A nanobody against a cell wall hydrolase from Pyruvatibacter mobilis

The surface we're looking at is a stretch of largely hydrophobic strand, bordered by polar loops and bits of helix. It belongs to a cell wall hydrolase from Pyruvatibacter mobilis, possibly just one domain of it, and our binder is a nanobody. Every structure and binding effect here comes from computation, not experiment.

Here is the target: MPTPIRHLPPPDVAGPPGHDDILFMTCVVVSLAGNGPEDSYVALAQMIRNRRDHALAHVSKGNPAHPLFGDGSWQLSCPPGHAVGVPSQLTRAHFRAMASICRVFAGEEKDLVDGATACHLHSETPSWSAQMIPTALIGDHFFCREQGSSI

And here is the starting nanobody: EVQLQASGGGLVQAGGSLRLSCAASGSGVRAFYMAWYRQSPGKERELVAKSWSEFIFYADSVKGRFTISNDAAKNTVDLQMNSLKPEDTAVYYCNALASGSSDSPGVYRSVWGQGTQVTVSS

The two are predicted to dock like this:
């Protein structure tokens, strides 16, 4: 009989996404940016990571899930309302987005979004964007953070 | 690299007017979005007005009194402030999402100018 596994330490709250999380984020990022420039995929992944960092900080203070960014799971830190079913066959855009996402989590990409936790098309004016500070325009998206936000 | 220069602040009586101006400069500079923010002591910086493409947005506190205008060819944005009130007293900062010659194509990053003081006496 193999030696029983010792009790594992608590999970690292800053731990990286698993393979299912990467695939889910890939589908969300393609839904948002289509066959866009790679910097759009990088920016969206960095925004999702920022949202998750805020969710983890919120939960670590004893709160339940963050009202906007979820419970620290990668999937709930993605922007809501996008069709996120995994297609039976991935497209070239999915592979390009997945490669960009992997580079972000490998630490190979410069920060493009300066702490942004939201984005919207620059052709739109969502009511919520009035209260946020834009940090970048990349592809067709403004990236924004809340005024005074920190983790 | 890209720099913003703001000017036009000063001391004015309540009910008076001021015009702020902000210019983006730098090698190959293009500004997509330009805006004015203000900050009173002890408060967070707040949006006053922003403009990009055909869009203009004003904070509720300044609608009908302030007018933002831009000149994309000169990379400038102005803020005409009329009917000034003591509560408009603040340091005013211009902000842009701008790209210069050293930036990747299609990437515009936030740049802030030095503030200019506006003081409205009662």
């Amino acid at each position: 009989m193999p030696t029983p596994i010792r009790h594992l330490p608590p999970p690292d709250v800053a731990g990286p996404p698993g393979h299912d999380d990467i695939l889910f984020m890939t589908c969300v990022v393609v839904s948002l940016a289509g066959n866009g420039p790679e910097d759009s995929y990088v920016a969206l992944a960095q925004m999702i990571r920022n949202r998750r960092d805020h969710a983890l900080a919120h939960v670590s203070k004893g709160n339940p899930a963050h009202p906007l960014f979820g419970d620290g799971s990668w999937q709930l830190s993605c922007p809501p309302g996008h069709a996120v079913g995994v297609p039976s066959q991935l497209t070239r855009a999915h592979f390009r987005a997945m490669a960009s996402i992997c580079r972000v989590f490998a630490g190979e990409e410069k920060d493009l979004v300066d702490g942004a936790t939201a984005c919207h098309l620059h052709s739109e004016t969502p009511s919520w964007s009035a209260q946020m500070i834009p940090t970048a325009l990349i592809g067709d998206h403004f990236f924004c953070r809340e005024q005074g936000s920190s983790i | 690299e890209v720099q913003l220069q703001a000017s036009g602040g000063g001391l004015v009586q309540a009910g008076g007017s001021l015009r702020l101006s902000c210019a983006a400069s730098g090698s190959g500079v293009r500004a997509f979005y330009m805006a004015w923010y203000r900050q009173s002591p002890g408060k967070e910086r707040e949006l006053v007005a922003k403009s990009w493409s055909e869009f203009i947005f004003y904070a509720d506190s300044v609608k009908g009194r302030f007018t933002i205008s831009n000149d994309a060819a000169k990379n400038t944005v102005d803020l005409q402030m009329n009917s000034l009130k003591p509560e408009d007293t603040a340091v005013y900062y211009c902000n842009a999402l701008a790209s210069g010659s050293s930036d990747s194509p299609g990437v515009y990053r936030s740049v802030w100018g030095q503030g200019t003081q506006v003081t409205v006496s009662s």

Numbering runs sequentially along each chain, with no antibody scheme. The binder's CDR3 lies along the target's Pro134 to Leu137, CDR1 covers the target's Phe142, and CDR2 reaches the region from the target's His122 to Ala130. A script picks the mutations, all in the binder, and each trial is built on and compared with the running best.

1. We score the F32S/K50T/Y108V variant, and the predicted verdict is strongly detrimental. In the starting design, the binder's Phe32 rests against the target's His122, Leu137 and Phe142. Its Lys50 hydrogen-bonds to the backbone of target Ser129, and its Tyr108 lies against target Leu137. With all three shortened, no reliable pose emerges, and we can't apportion the blame.

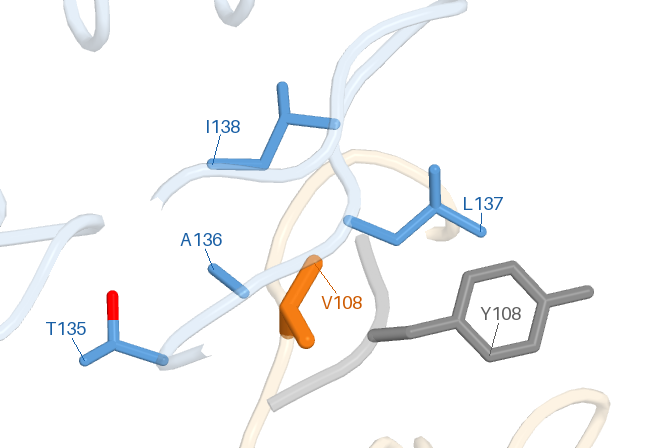
Y108V, with the variant laid onto the earlier design's pose, beside target Thr135 to Ile138; in close-ups the old side chain is gray, the new one orange and the target blue. The close-ups each come from a single predicted structure, whose polar contacts are dashed; the discussion ignores those that don't recur across predictions.

2. I'd call Y33L/F57I/Y108V a heavy loser for predicted binding. The binder gives up three aromatic rings: Tyr33 against the target's Pro134 and Phe142, Phe57 against the target's Ala130, and Tyr108 again. The variant can't be placed with confidence. Smaller aliphatic groups may cover too little surface, though no single mutation is isolated.

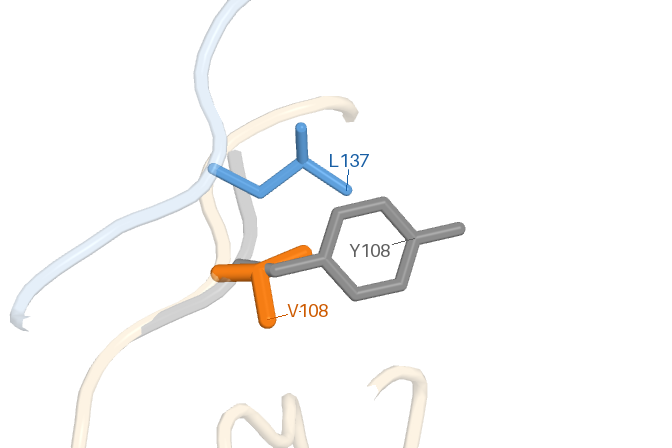
Y108V beside the target's Leu137.

3. According to the prediction, V107I makes the binder no better or worse at holding the target. Val107, in CDR3, sits against the target's Asp39. Isoleucine only grazes that residue and the target's Leu112, Leu137 and Ile138, so the extra carbon seems to fit without adding much. We keep the starting design.

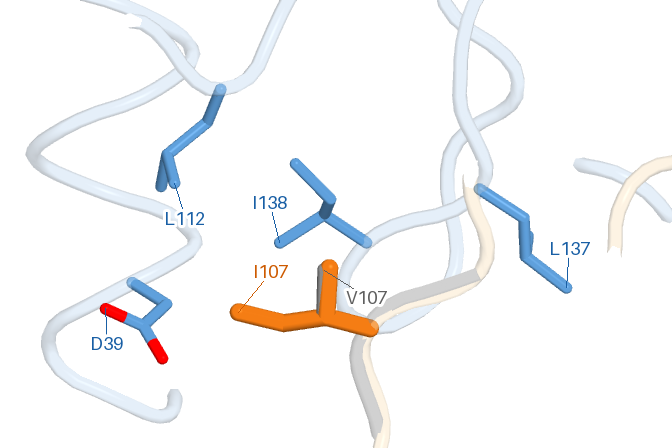
V107I among the target's Asp39, Leu112, Leu137 and Ile138.

4. For F32L/F55Y/Y108V, the computed verdict is strongly detrimental. The binder loses its rings at 32 and 108, both neighbours of target Leu137, and adds a hydroxyl to Phe55, which lay against target Ser123 and Thr125. The pose is again uncertain. Y108V is common to all three setbacks, which makes it a suspect, but it always has company.

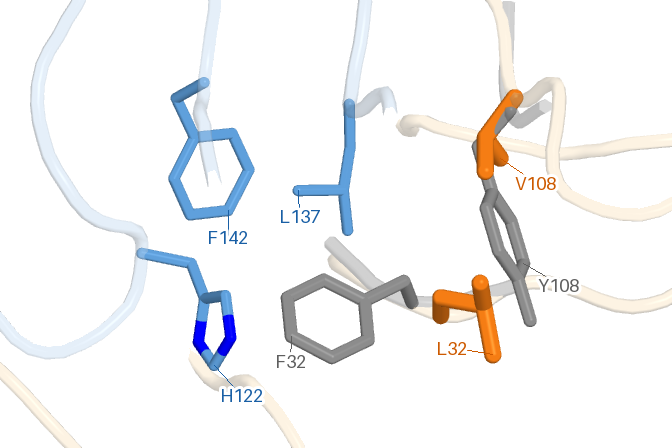
Y108V and F32L around the target's His122, Leu137 and Phe142.

5. I'd call R109N neutral for modelled binding. Arg109, in CDR3, donates a hydrogen bond to the backbone of the target's Leu112. The shorter asparagine merely brushes target Leu112, Thr135 and Ala136. Apparently that bond is dispensable, and the running best stays put.

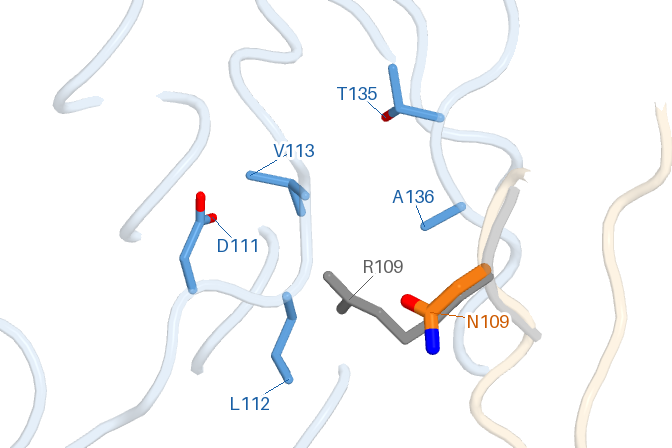
R109N near the target's Asp111, Leu112, Val113, Thr135 and Ala136.

6. The prediction says R109D makes the binder much worse at holding the target. We have no trustworthy pose, but compare this with asparagine, which is nearly the same shape and was tolerated. The likely problem is negative charge, facing a target loop that offers backbone carbonyls and the acidic Asp111.

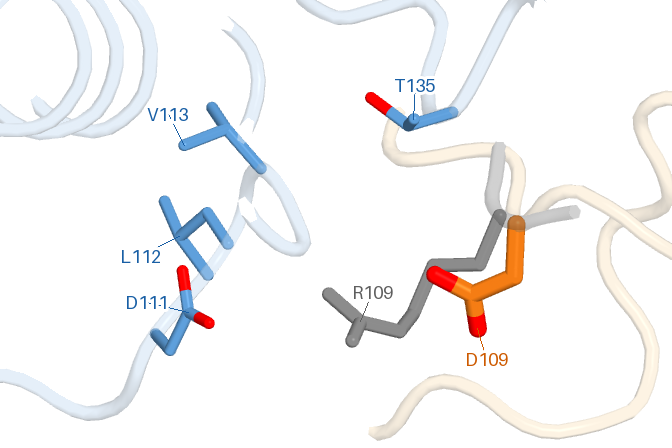
R109D near the target's Asp111, Leu112, Val113 and Thr135.

7. We score F32Y, and the predicted verdict is beneficial. The CDR1 ring still nestles against the target's His122, Leu137 and Phe142, and its new hydroxyl hydrogen-bonds to that histidine. Adding a polar contact without giving up the packing plausibly explains the gain. This becomes the running best.

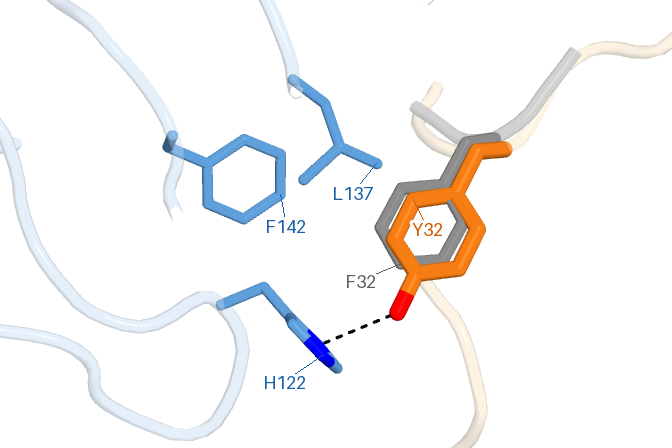
F32Y with the target's His122, Leu137 and Phe142.

8. I'd call E54R a big loser for computed binding. Glu54, in CDR2, has no lasting target contact, and arginine just skims target Ser123. Elsewhere, the binder's Lys50 and Phe55 gain contacts, while its Glu44 leaves target Gln147, and its Arg109 and Ser110 lose hydrogen bonds to the target backbone. The charge reversal may shift the whole binder; the local contacts don't explain so large a drop.

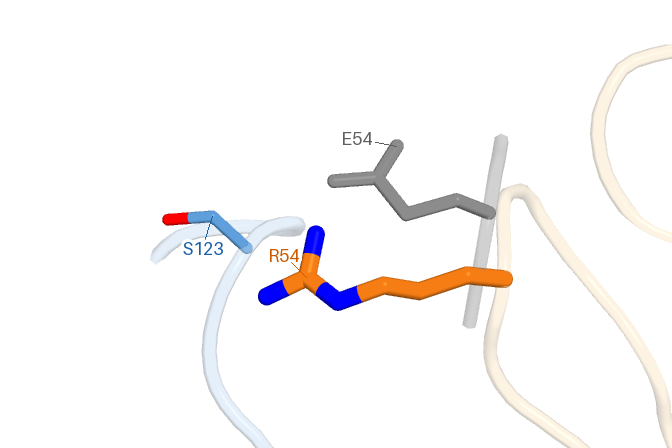
E54R beside the target's Ser123.

9. According to the prediction, F57Y/S104A/R109G makes the binder worse at holding the target. Its Tyr57 stays against target Ala130 and adds a hydrogen bond to target Gln131, while position 104 remains at the fringe of target Asp39. Glycine at 109 forfeits arginine's contacts, in this design with target Asp111 and Leu112, and may loosen CDR3. Whichever mutation is responsible, a new hydrogen bond doesn't guarantee a gain.

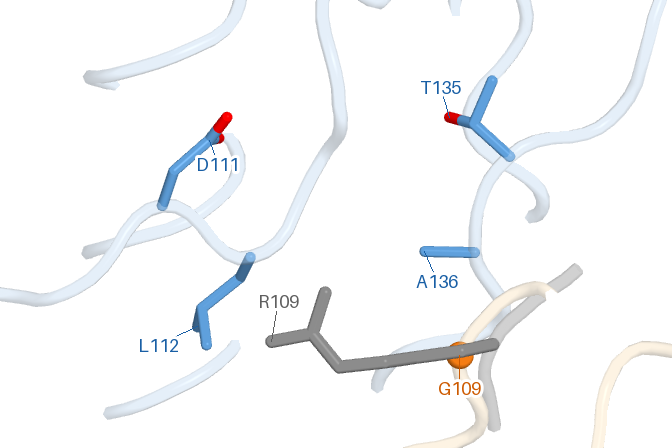
R109G near the target's Asp111, Leu112, Thr135 and Ala136.

10. For S110L, the computed verdict is beneficial. At this CDR3 position, serine hydrogen-bonds to the backbone of target Pro134. Leucine gives that up but keeps both the backbone pairing and the side-chain contact with target Thr135, and the binder's Phe57 shifts from target Ala130 to Thr125. A larger nonpolar group probably covers this strand better. We carry Leu110 forward alongside Tyr32.

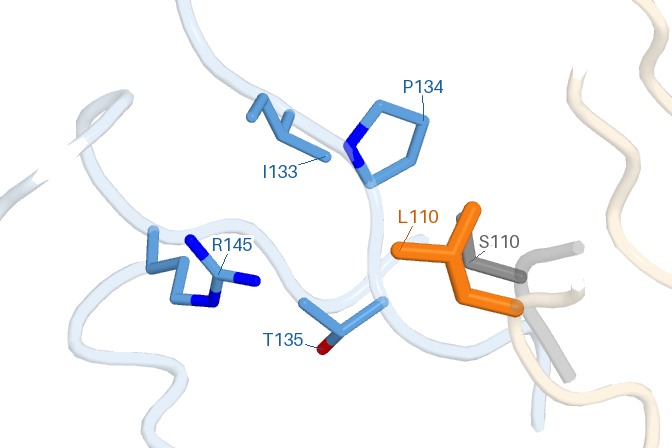
S110L with the target's Ile133, Pro134, Thr135 and Arg145.

11. I'd call L97Y a heavy loser for predicted binding. Leu97, in CDR3, sits at the heart of the interface, touching the target's Pro134, Thr135, Ala136, Leu137 and Phe142. With tyrosine, the model finds no convincing arrangement. I infer that this enclosed, largely nonpolar spot has no room for a long ring with a polar tip.

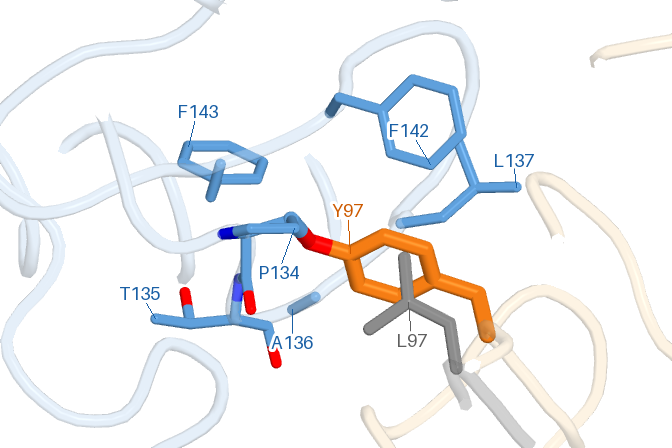
L97Y among the target's Pro134 to Leu137, Phe142 and Phe143.

12. According to the prediction, A31V/Y32F/V107I makes the binder much better at holding the target. In CDR1, neither alanine nor valine at 31 makes steady contact, and Phe32 keeps the ring's packing while dropping the hydrogen bond to target His122. The binder's Ile107 meets target Asp39 and Ile138, as valine does in the running best. Its framework Tyr37 gains target Gln147, and its Leu97 loses target Leu137.

These contacts don't account for the gain. Earlier, V107I was neutral and tyrosine beat phenylalanine at 32. Val31 might shape the loop, or the mutations might cooperate, but none can claim the credit. All three enter the running best.

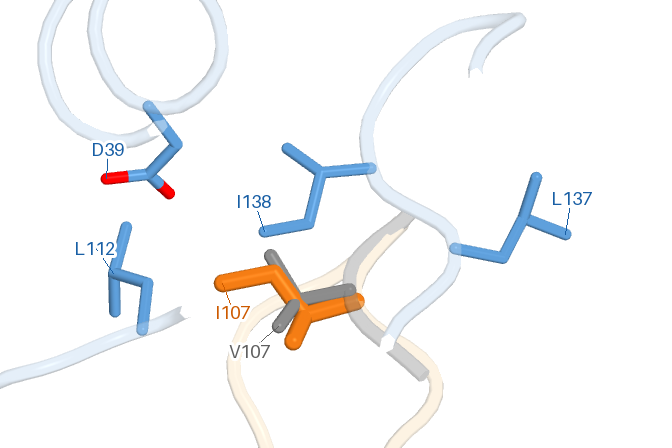
V107I with the target's Asp39, Leu112, Leu137 and Ile138.

13. We score R109K, and the predicted verdict is inconsequential. The binder's arginine bonds to the backbone of target Asp111 and leans on target Leu112, but also sits near the like charge of target Lys110. Lysine makes only glancing contact with target Thr135. As with asparagine, arginine's particular contacts look expendable. The running best is unchanged.

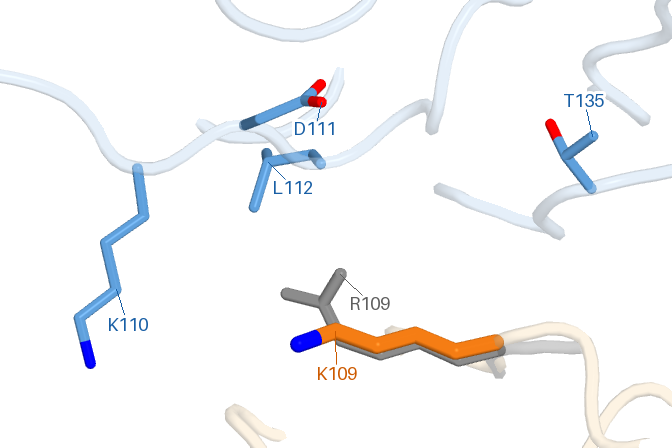
R109K near the target's Lys110, Asp111, Leu112 and Thr135.

14. I'd call Y33L a loser for modelled binding. In CDR1, leucine still reaches both of tyrosine's partners, the target's Pro134 and Phe142. However, the binder's Tyr37 loses target Gln147, and its Phe57 slides from target Thr125 back to Ala130. A flat aromatic face probably fits those two target rings better than a branched chain does.

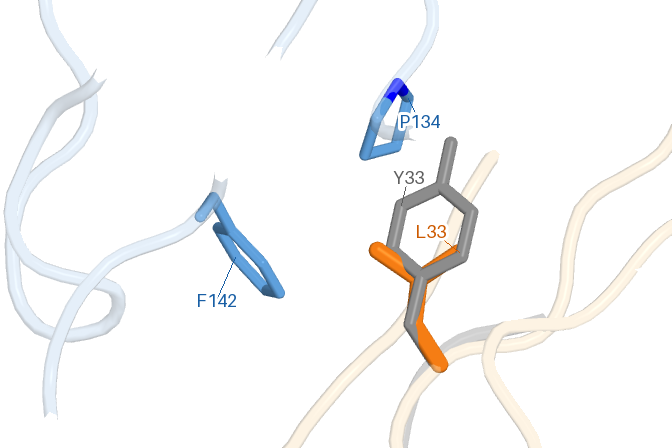
Y33L against the target's Pro134 and Phe142.

15. The prediction says F57H/G106F/Y108M makes the binder much worse at holding the target. Its His57 leaves target Thr125 and hardly reaches Ala130 and Gln131. Its Phe106 gains contact with target Pro37 and a backbone bond to target Gly139, while its Met108 preserves the pairing and packing with target Leu137. Despite the additions, the lost phenyl and phenol rings or the lost flexibility of glycine may cost more; we can't separate them.

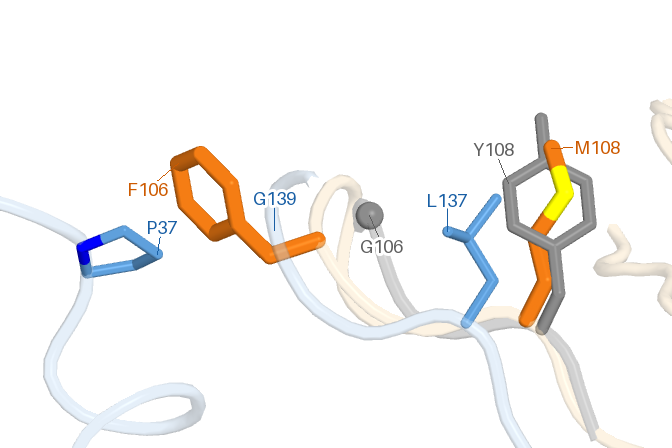
Y108M and G106F near the target's Pro37, Leu137 and Gly139.

16. For Y33E, the computed verdict is strongly detrimental. Glutamate keeps contact with target Phe142 but loses Pro134. The binder's Lys50 also loses its bonds to the backbone of target Ser129 and Ala130, and its Tyr37 lets go of target Gln147. So tyrosine leads, leucine trails and glutamate trails badly, consistent with a nonpolar patch where burying a charge is expensive.

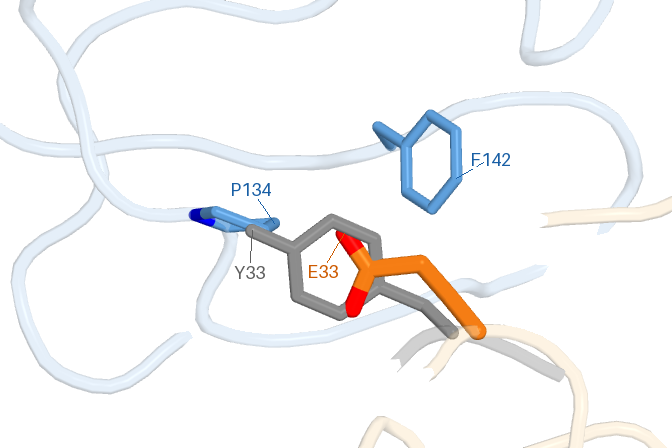
Y33E by the target's Pro134 and Phe142.

17. I'd call Y108R a big loser for predicted binding. Here we see position 108 changed alone. The binder's tyrosine pairs backbone to backbone with target Leu137 and lies against it; with arginine, no dependable pose remains. Arginine has the same backbone groups, so the side chain evidently matters, presumably because a ring suits that leucine better than a flexible, charged chain.

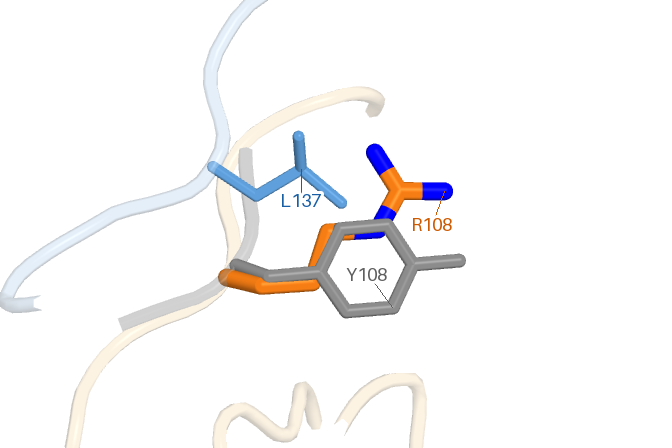
Y108R beside the target's Leu137.

18. According to the prediction, F32Y/I107Y/L110S makes the binder much worse at holding the target. Its Tyr32 and Ser110 recover their hydrogen bonds to target His122 and Pro134. Its Tyr107 keeps target Ile138 but trades Asp39 for Leu112, bonding to that backbone. Meanwhile the binder's Lys50 loses both backbone bonds, and its Tyr37 loses target Gln147. Undoing S110L probably contributes, and the bulk at 107 may too, but neither is isolated here.

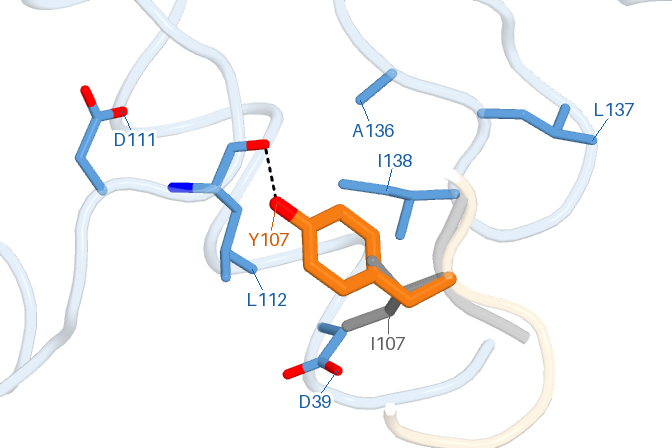
I107Y among the target's Asp39, Asp111, Leu112, Ala136, Leu137 and Ile138.

The overall best is the design from trial 12. It differs from the start by A31V/V107I/S110L, has a confidently modelled interface and is predicted to bind far better.

Here is its sequence: EVQLQASGGGLVQAGGSLRLSCAASGSGVRVFYMAWYRQSPGKERELVAKSWSEFIFYADSVKGRFTISNDAAKNTVDLQMNSLKPEDTAVYYCNALASGSSDSPGIYRLVWGQGTQVTVSS

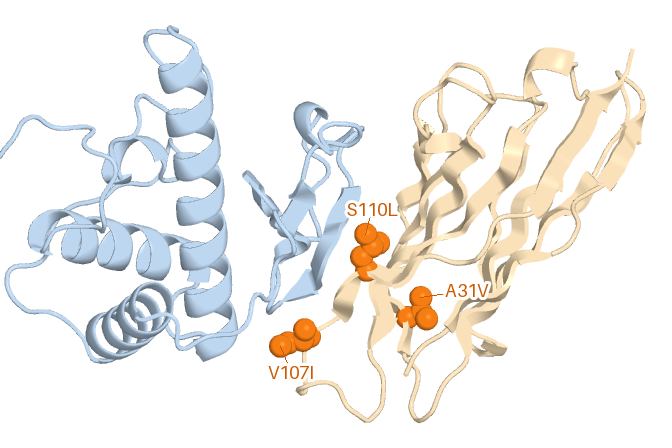
The final complex, with the target pale blue, the binder pale orange and the side chains that differ from the start as orange spheres.

So what does this target want? The predictions favor nonpolar cover over its Pro134 to Leu137 strand and Phe142. On the binder, that means aromatic rings at 32, 33 and 108, a compact leucine at 97, and leucine over serine at 110, with 108 and 110 pairing with the target backbone. Whether phenylalanine or tyrosine is preferable at 32 may depend on the other residues.

Around that core, the best design keeps the binder's Trp52, Phe55 and Phe57 against target Thr125, and its Lys50 bonded to the backbone of target Ser129 and Ala130, though none is tested alone. Binder position 107 accepts valine or isoleucine, Val31 belongs to the favored combination, and 109 takes arginine, lysine or asparagine.

The predictions argue against an acid at binder positions 33 or 109, arginine at 54 or 108, and tyrosine at 97. Nor do they consistently reward extra hydrogen bonds, so preserve the nonpolar fit first.